The target is an EthD family reductase from Pseudomonadota: MRMKGKTEMIKTTLLYPNHDGARFDFDYYENSHLPMVLARLGSAIKHIGIDRGVAGGAPNASSPFVVLAHMQFESVEEFQRAMAPHLEHIMQDVPNFTDIVPVPMISTSILEA

The starting binder is a nanobody, numbered sequentially along its chain: EVQLVESGGGVVQPGGSLRLSCAASGFSIFLYDLYWYRQAAGIERELIASINANGATNYVDSVKGRFTISRDNSENTMYLQMNSLRAEDTGLYYCTADFFLSYLFGVPGLLQYWGQGTLVTVSS

The two are predicted to dock like this:
Amino acid sequence: MRMKGKTEMIKTTLLYPNHDGARFDFDYYENSHLPMVLARLGSAIKHIGIDRGVAGGAPNASSPFVVLAHMQFESVEEFQRAMAPHLEHIMQDVPNFTDIVPVPMISTSILEA
Amino acid sequence: EVQLVESGGGVVQPGGSLRLSCAASGFSIFLYDLYWYRQAAGIERELIASINANGATNYVDSVKGRFTISRDNSENTMYLQMNSLRAEDTGLYYCTADFFLSYLFGVPGLLQYWGQGTLVTVSS
């Protein structure tokens, strides 16, 4: 998606699908991966929110996602610029906590409270 | 050091089979889309098969039904099984890996890696 105006803040989201046999090491993610990402991206990250899935929408259903990882940036261009020098290092760390291929999206906020 | 190394090429008769391997080192193929290209003498490289990070495959018509691409993330290796080989399949076969989010970053080739190629000759 190409952002018009380039002045609207954007949110990147990685959704980690839940499936039988999926591995997600929360201790490594929380204590090693996320601190490394925060240190590398620094002030480019304007907000970060990480959600752990609890349940699905059907009776007794497990959550469709293990984790939702949200980060906010000034623009798509700023996200790309901030990530580029660290992308290889950050992505090569992913196998250390998960075997799940995440689903990415970029969004803008309709409402913030 | 990041490398992709192809192997398994050789000389085979028409109707024969070969299995190519593409072994990665210095990075994990886990989050990469993987591709096989081939290049006949005097011709530009041709994409022939792909397998994305989620395992979905695609083939050009000329190899569909004869070639099978696969990946084994635990061995950090991609494969191309080539059956019913024809003289027109002769060429240099390259593997490549492209980061699955390269489109999102708008920087083509940022984390794209290429092998050196393995030669396949189909002749009687």
């Amino acid at each position: 998606m190409r952002m018009k105006g380039k002045t609207e803040m954007i949110k990147t989201t990685l959704l980690y699908p839940n499936h039988d046999g999926a591995r997600f090491d929360f201790d490594y993610y929380e204590n090693s991966h996320l601190p490394m990402v925060l240190a590398r991206l620094g002030s480019a990250i304007k907000h970060i929110g990480i959600d752990r899935g609890v349940a699905g929408g059907a009776p007794n259903a497990s959550s469709p996602f293990v984790v939702l990882a949200h980060m906010q940036f000034e623009s798509v261009e700023e996200f790309q610029r901030a990530m580029a020098p660290h992308l290889e290092h950050i992505m090569q760390d992913v196998p250390n906590f998960t075997d799940i291929v995440p689903v990415p999206m970029i969004s803008t906020s309709i409402l913030e409270a | 050091e990041v490398q992709l190394v192809e192997s398994g090429g050789g000389v085979v008769q028409p109707g024969g089979s070969l299995r190519l391997s593409c072994a990665a080192s210095g990075f994990s193929i886990f989050l990469y889309d993987l591709y096989w290209y081939r290049q006949a003498a005097g011709i530009e490289r041709e994409l022939i098969a792909s397998i994305n990070a989620n395992g979905a495959t695609n083939y050009v018509d000329s190899v569909k039904g004869r070639f099978t691409i696969s990946r084994d993330n635990s061995e950090n290796t991609m494969y191309l099984q080539m059956n019913s080989l024809r003289a027109e399949d002769t060429g240099l076969y390259y593997c490549t890996a492209d980061f699955f989010l390269s489109y999102l970053f708008g920087v083509p080739g940022l984390l794209q890696y290429w092998g050196q190629g393995t030669l396949v000759t189909v002749s009687s």

Every structure and effect described here comes from computer prediction, not measurement.

## Design 1: position 53

The first replacement is A to F at position 53, in the binder's CDR2, where alanine rests against target V101. The variant's predicted grip on the target loosens sharply. No reliable bound arrangement emerges, so there are no new contacts to read. A phenyl ring may simply be too large for a space that suits a methyl group. The starting binder remains the reference, meaning the best design so far.

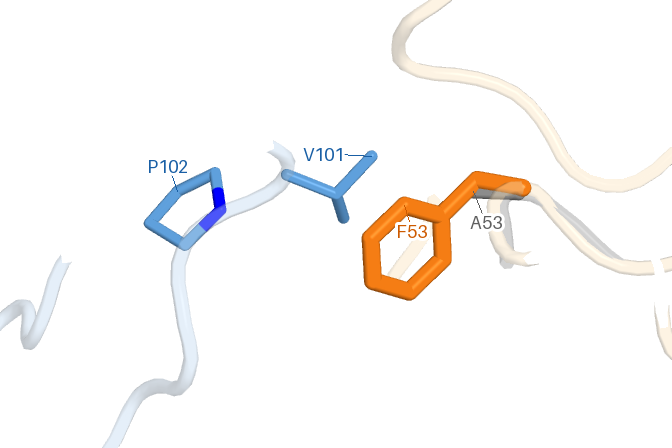
A to F at position 53, laid onto the reference pose, with the old side chain gray, the new one orange, and target V101 and P102 blue. These views use one predicted model apiece and draw its polar contacts as dashes; some don't hold up in repeat predictions, and the text doesn't count them.

## Design 2: positions 30, 101, 105 and 111

This design combines F to Y at position 30, L to P at 101, F to Y at 105 and L to V at 111. Binder F30 starts against target V94, P95, D99 and I100, and binder L101 against target P104. Binder F105 meets target F79, Q80, M83 and L87, while binder L111 meets target L87 and E88.

Our model suggests that the combination hinders recognition of the target, and it is dropped. Binder Y30 gains a hydrogen bond to the backbone of target T98 but leaves V94 and I100, and binder V111 loses target L87. Thinner nonpolar packing may be responsible, though no single replacement can be blamed.

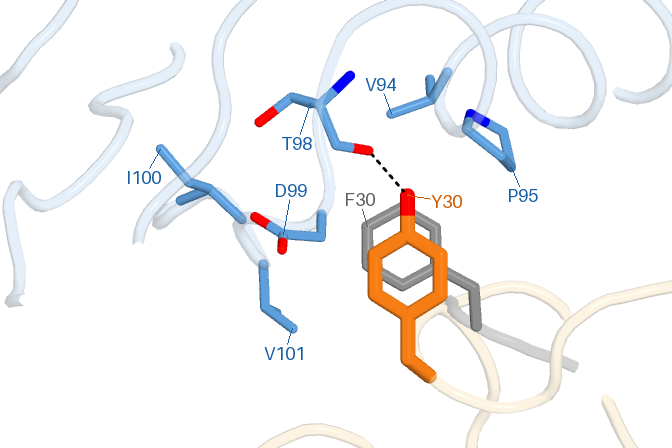
F to Y at position 30, beside target V94, P95, T98 and D99.

## Design 3: position 105

Here F to Y at position 105 is made alone. This CDR3 phenylalanine lies against target F79, M83 and L87 and has a backbone hydrogen bond with target Q80. In the presence of tyrosine, modelled binding appears enhanced, and this design becomes the reference.

The ring keeps the same three nonpolar partners, while the Q80 bond disappears, so the contacts do not explain the gain. The result does suggest that the setback in design 2 involves its other replacements.

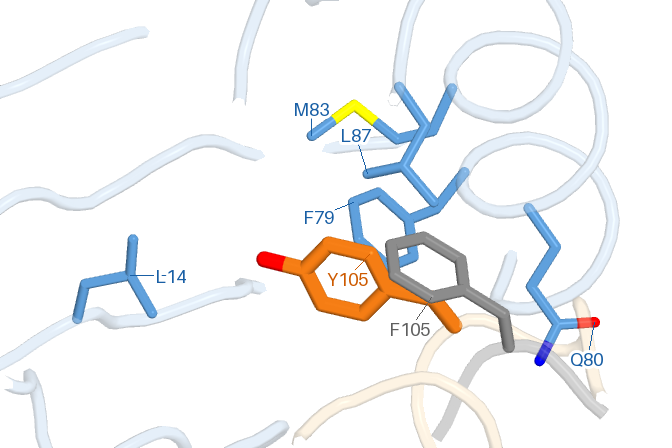
F to Y at position 105, among target F79, Q80, M83 and L87.

## Design 4: positions 30, 31, 99 and 106

The replacements are F to L at position 30, L to I at 31, F to Y at 99 and G to P at 106. Binder F30 and L31 together cover target V94, P95, D99 and V101. Binder F99 sits on target L87 and M91, and binder G106 grazes target Q80.

Consider the four together: relative to the reference, predicted affinity is greatly lowered. Binder L30 loses target V94 and P95, and binder I31 trades target V101 for M91, while positions 99 and 106 keep their partners. Losing the ring at 30 or stiffening CDR3 with proline could each contribute.

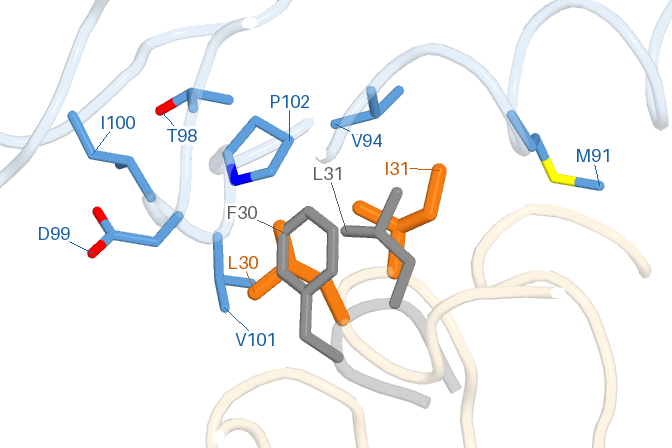
F to L at position 30 and L to I at 31, near target M91, V94, D99 and V101.

## Design 5: position 111

Next comes L to T at position 111, a CDR3 site that leans on L87 and E88 in a helical part of the target. If this replacement is made, binding is predicted to be much poorer. Threonine only brushes target L87 and M91. Being shorter and more polar, it probably cannot cover the surface that leucine does.

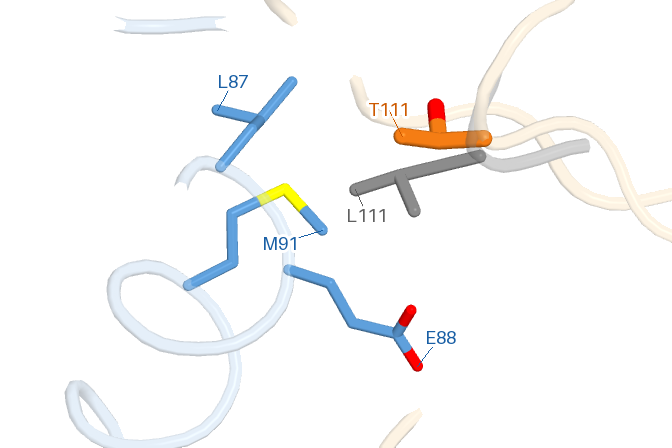
L to T at position 111, facing target L87, E88 and M91.

## Design 6: position 30

The replacement is F to R at position 30, in CDR1, where the ring lies over target V94, P95 and D99. The computed grip of the arginine variant loosens drastically, and the binder cannot be placed with confidence. Although target D99 offers a negative charge, this patch seems to need a nonpolar face more than a salt bridge.

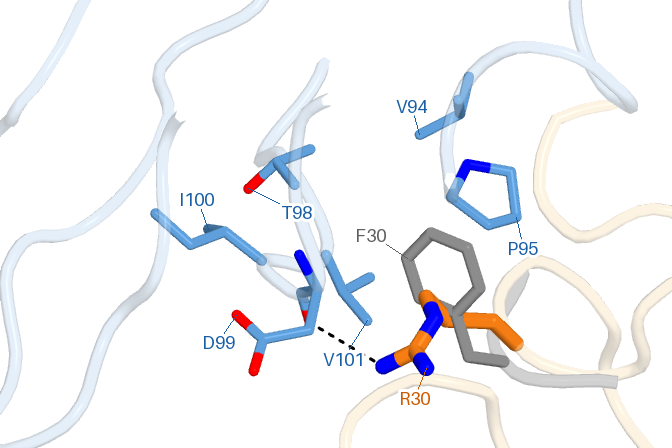
F to R at position 30, with target V94, P95, D99 and I100.

## Design 7: position 111

This design makes L to H at position 111, changing the leucine beside target L87 and E88. Our model suggests that histidine severely hinders recognition of the target. It holds no lasting contact, and new CDR1 contacts with target Q92, I100 and V101 do not compensate. A polar imidazole is probably a poor partner for target L87.

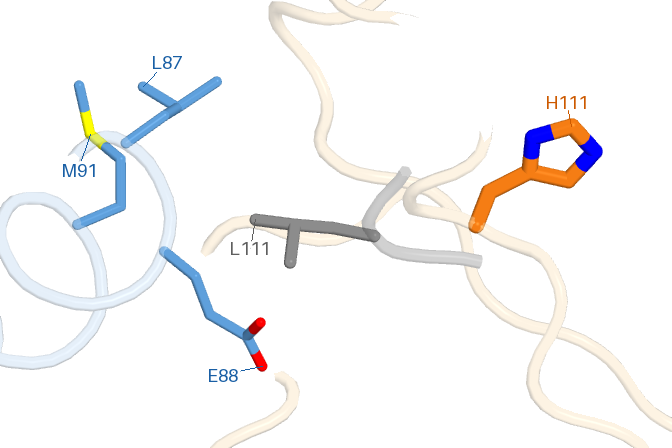
L to H at position 111, with target L87, E88 and M91.

## Design 8: position 110

One residue earlier in CDR3, L to W at position 110 replaces a leucine that only skims target A84 and L87. In the presence of tryptophan, predicted binding appears greatly diminished. The indole settles on target M83, A84 and L87, but binder Y105 loses its contact with that L87. The large ring may be competing with a neighbour for the same surface.

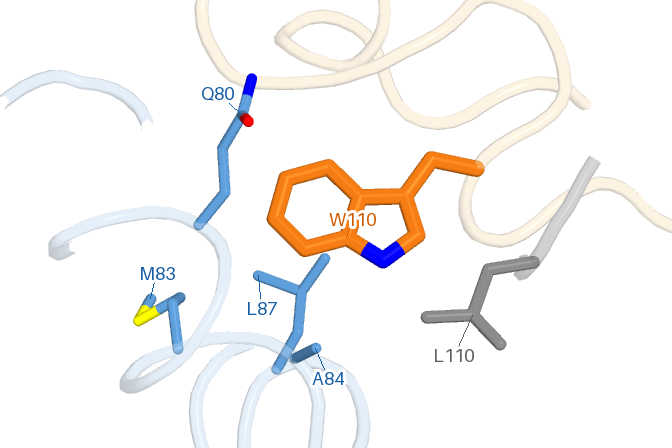
L to W at position 110, near target Q80, M83, A84 and L87.

## Design 9: positions 26, 31, 99 and 105

This set comprises G to N at position 26, L to V at 31, F to L at 99 and Y to H at 105. Binder G26 just reaches target Q92, and binder L31 touches target V94 and V101. Binder F99 and Y105 between them cover target F79, M83, L87 and M91.

Consider the set against the reference: computed affinity is steeply lowered. Binder N26 and H105 have no stable partners, binder V31 shifts to target M91, and binder L99 keeps only target L87. Uncovering the target's nonpolar helical face is a plausible cause, but the effects cannot be separated.

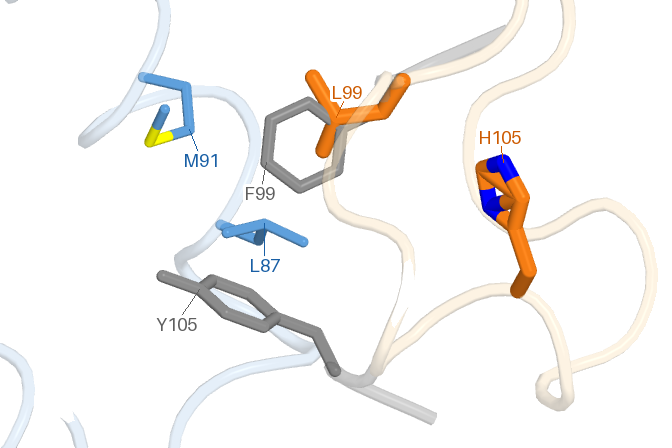
Y to H at position 105 and F to L at 99, near target L87 and M91, with the reference laid onto the new pose.

## Design 10: position 111

With L to F at position 111, an aromatic ring replaces the leucine that contacts target L87 and E88. If this replacement is made, binding is expected to be poorer, though the loss is smaller than with threonine or histidine. Phenylalanine retains both partners, which may limit the damage. The contacts do not show why it trails leucine here.

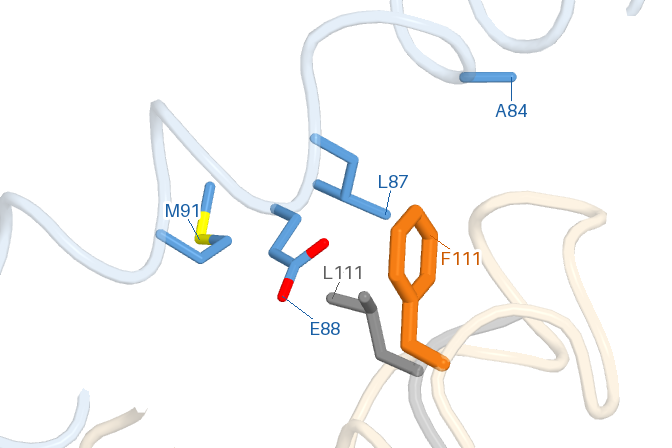
L to F at position 111, beside target A84, L87, E88 and M91.

## Design 11: position 111

The replacement L to I at position 111 swaps the leucine on target L87 and E88 for its isomer. The modelled grip of this variant loosens greatly, and isoleucine makes no persistent contact. Hydrophobicity alone is evidently insufficient. Branching next to the backbone may keep the side chain from reaching the helix.

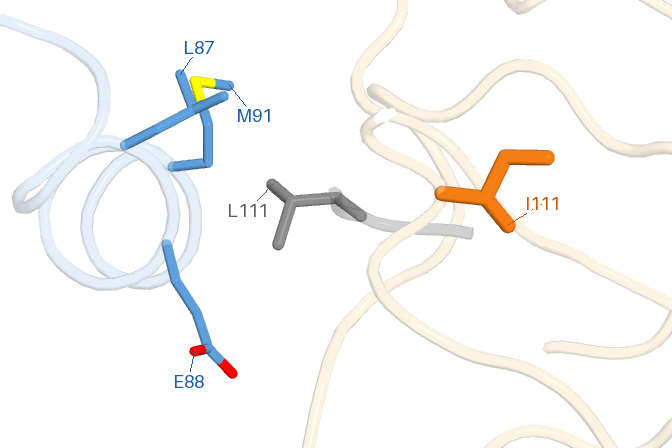
L to I at position 111, with target L87, E88 and M91.

## Design 12: position 101

The same exchange, L to I at position 101, alters the CDR3 residue resting on P104 in a target strand. Our model suggests that it strongly hinders recognition of the target. Isoleucine still touches that proline, and CDR1 even gains contacts, so the loss has no clear explanation. An effect of branching on loop shape is one possibility.

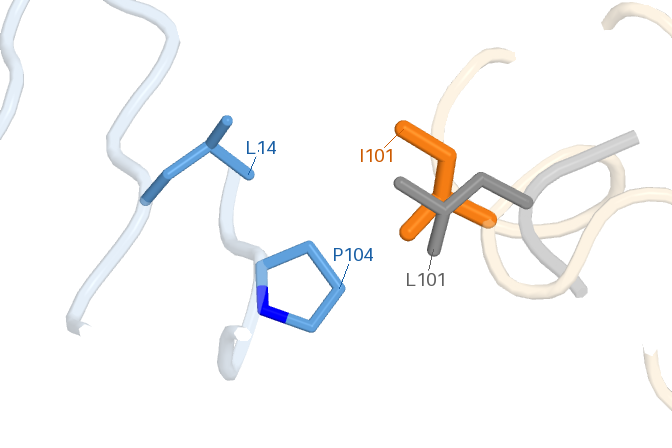
L to I at position 101, near target L14 and P104.

## Design 13: positions 28, 106, 107 and 111

This design carries S to M at position 28, G to Q at 106, V to M at 107 and L to K at 111. Binder S28 and G106 lightly touch target P95 and Q80, respectively. Binder V107 lies on target A84 and L87, and binder L111 on target L87 and E88.

In the presence of all four, computed binding appears severely diminished, and no trustworthy pose is found. A charged lysine at 111 is a reasonable suspect, given how polar residues fare there, but it is not tested alone.

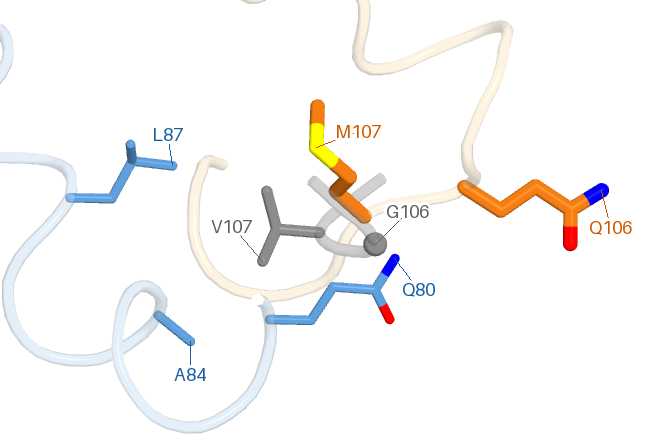
V to M at position 107 and G to Q at 106, laid onto the reference pose beside target Q80, A84 and L87.

## Design 14: position 106

Consider G to S at position 106, where the CDR3 glycine makes only glancing contact with target Q80. Relative to the reference, predicted affinity is lowered. Serine grazes target Q80 and L87 without forming anything firmer. Glycine may permit a backbone turn that is less comfortable for residues with a side chain.

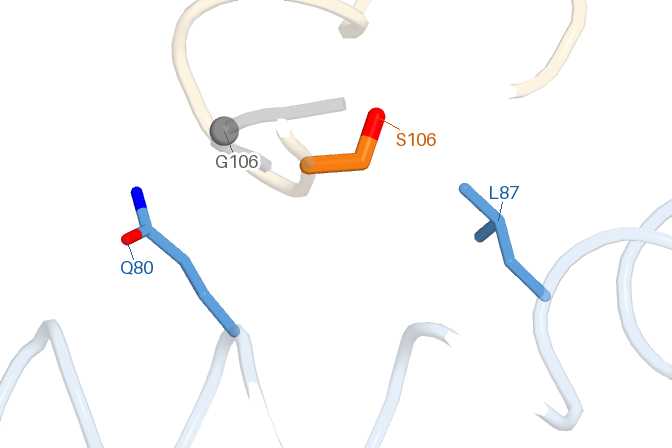
G to S at position 106, near target Q80 and L87.

## Design 15: position 28

In CDR1, S to I at position 28 replaces a serine that scarcely reaches target P95. If this replacement is made, binding is predicted to be far poorer. Yet isoleucine sits against that proline and has a backbone hydrogen bond with target Q92, while binder F30 adds target I100 and V101. These gains leave the outcome unexplained, a reminder that more contact need not mean a better design.

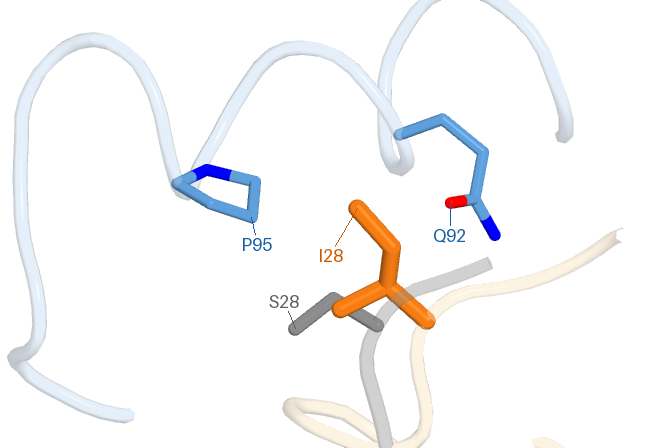
S to I at position 28, beside target Q92 and P95.

## Design 16: positions 28, 30, 99 and 100

The replacements are S to K at position 28, F to K at 30, F to V at 99 and F to W at 100. Binder S28 borders target P95, and binder F30 covers target V94, P95 and D99. Binder F99 meets target L87 and M91, and binder F100 meets target V101 and P102.

The variant's predicted grip loosens dramatically, and its placement on the target is uncertain. Lysine at 30 recalls the arginine of design 6, although the other replacements may also matter.

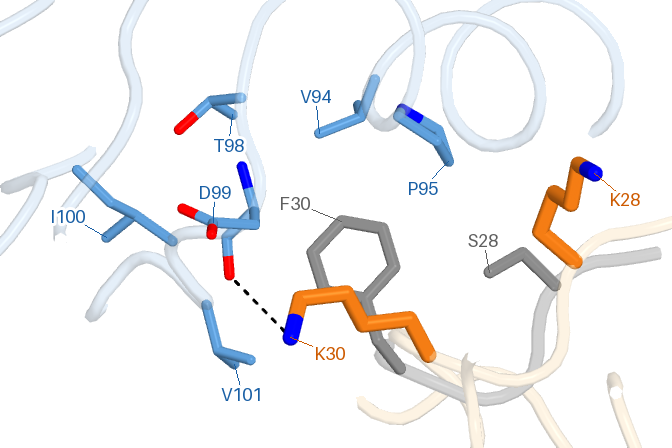
F to K at position 30 and S to K at 28, with target V94, P95, D99 and V101.

## Design 17: position 107

Here V to F at position 107 enlarges a CDR3 residue lying on target A84 and L87. Our model suggests that this has little effect on recognition of the target, so the reference keeps valine. The ring extends to target Q80 and M83, while binder Y105 regains its backbone bond with Q80 and loses target L87. The gains and losses may roughly cancel.

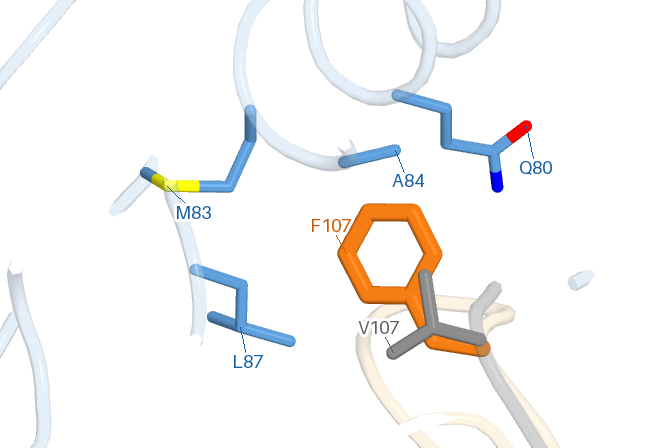
V to F at position 107, among target Q80, M83, A84 and L87.

## Design 18: position 104

This design makes L to F at position 104. The CDR3 leucine touches target P104 and I106 and shares a backbone hydrogen bond with target Q80. In the presence of phenylalanine, predicted binding appears enhanced, and this design becomes the reference, with Y105 retained in the binder.

The ring preserves those interactions and also reaches target T12, L14, F79 and M105. It probably fills a largely nonpolar hollow between strands and helix that leucine only partly occupies.

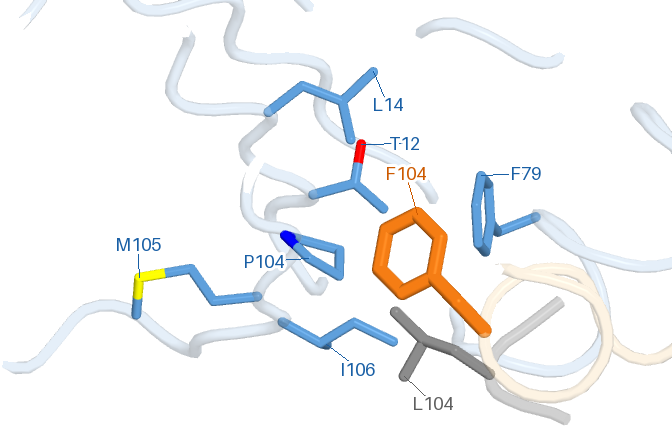
L to F at position 104, among target T12, L14, F79, P104, M105 and I106.

## Design 19: positions 32, 54, 102 and 111

This design combines Y to F at position 32, N to Y at 54, S to K at 102 and L to F at 111. Binder Y32 and S102 have no consistent partners, binder N54 brushes target V101, and binder L111 now rests only on target E88.

Consider the combination: relative to the reference, predicted affinity is raised, and all four replacements are kept. Binder F32 reaches target M91, and binder F111 covers target L87, E88 and M91. Binder Y54 lies on target V101 and hydrogen bonds to the backbone of target P102, while binder K102 makes no regular contact.

Broader aromatic coverage may explain the gain, but no replacement earns individual credit. Since F111 alone is unfavorable in design 10, it may either benefit from its new surroundings or be carried by the others.

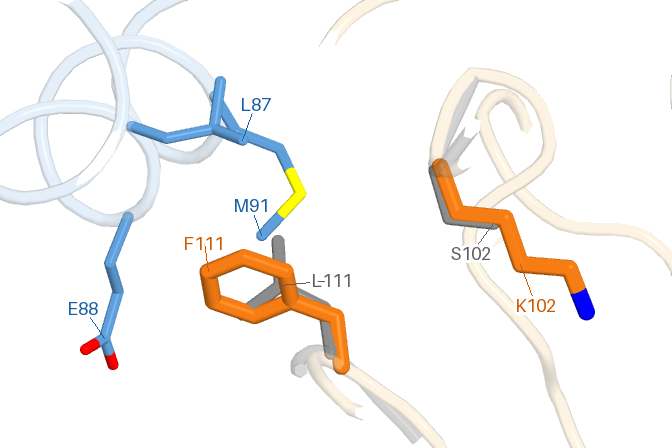
L to F at position 111 and S to K at 102, with target L87, E88 and M91.

## What the predictions favor

Design 19 is the best overall and is predicted to bind far better than the start. Its sequence is: EVQLVESGGGVVQPGGSLRLSCAASGFSIFLFDLYWYRQAAGIERELIASINAYGATNYVDSVKGRFTISRDNSENTMYLQMNSLRAEDTGLYYCTADFFLKYFYGVPGLFQYWGQGTLVTVSS

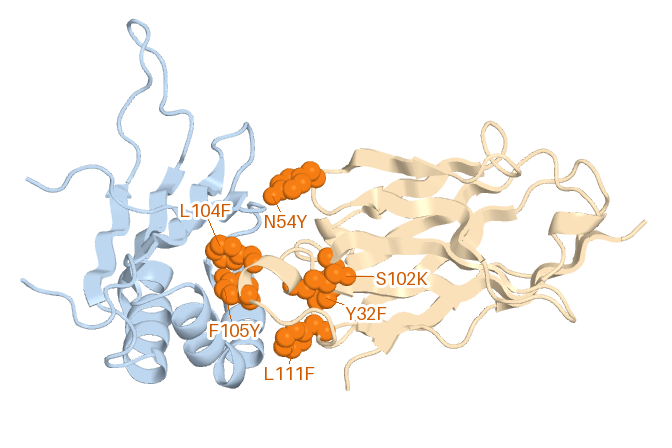
The whole final complex, with the target pale blue, the binder pale orange and side chains that differ from the start as orange spheres.

The predictions favor a largely nonpolar, aromatic binder surface. The clearest evidence is in CDR3: phenylalanine at 104 between the target's strands and F79, and tyrosine at 105 against target F79, M83 and L87. Binder F99, F32 and F111 complete the cover over target L87 and M91. Position 111 does best with leucine or, in the final combination, phenylalanine, while 107 accepts valine or phenylalanine.

Along the target stretch from V94 to P104, the favored binder keeps phenylalanine at 30 and 100 and leucine at 31 and 101, and adds a hydrogen-bonding tyrosine at 54. Support for positions 31, 32, 54, 99 and 100 comes only from contacts and combined replacements.

The predictions argue against positive charge at binder position 30, polar residues at 111, isoleucine at 28, 101 or 111, and bulky rings at 53 or 110, and they favor leaving glycine at 106. Added bulk seems most useful where it reaches unfilled nonpolar surface without displacing a neighbour.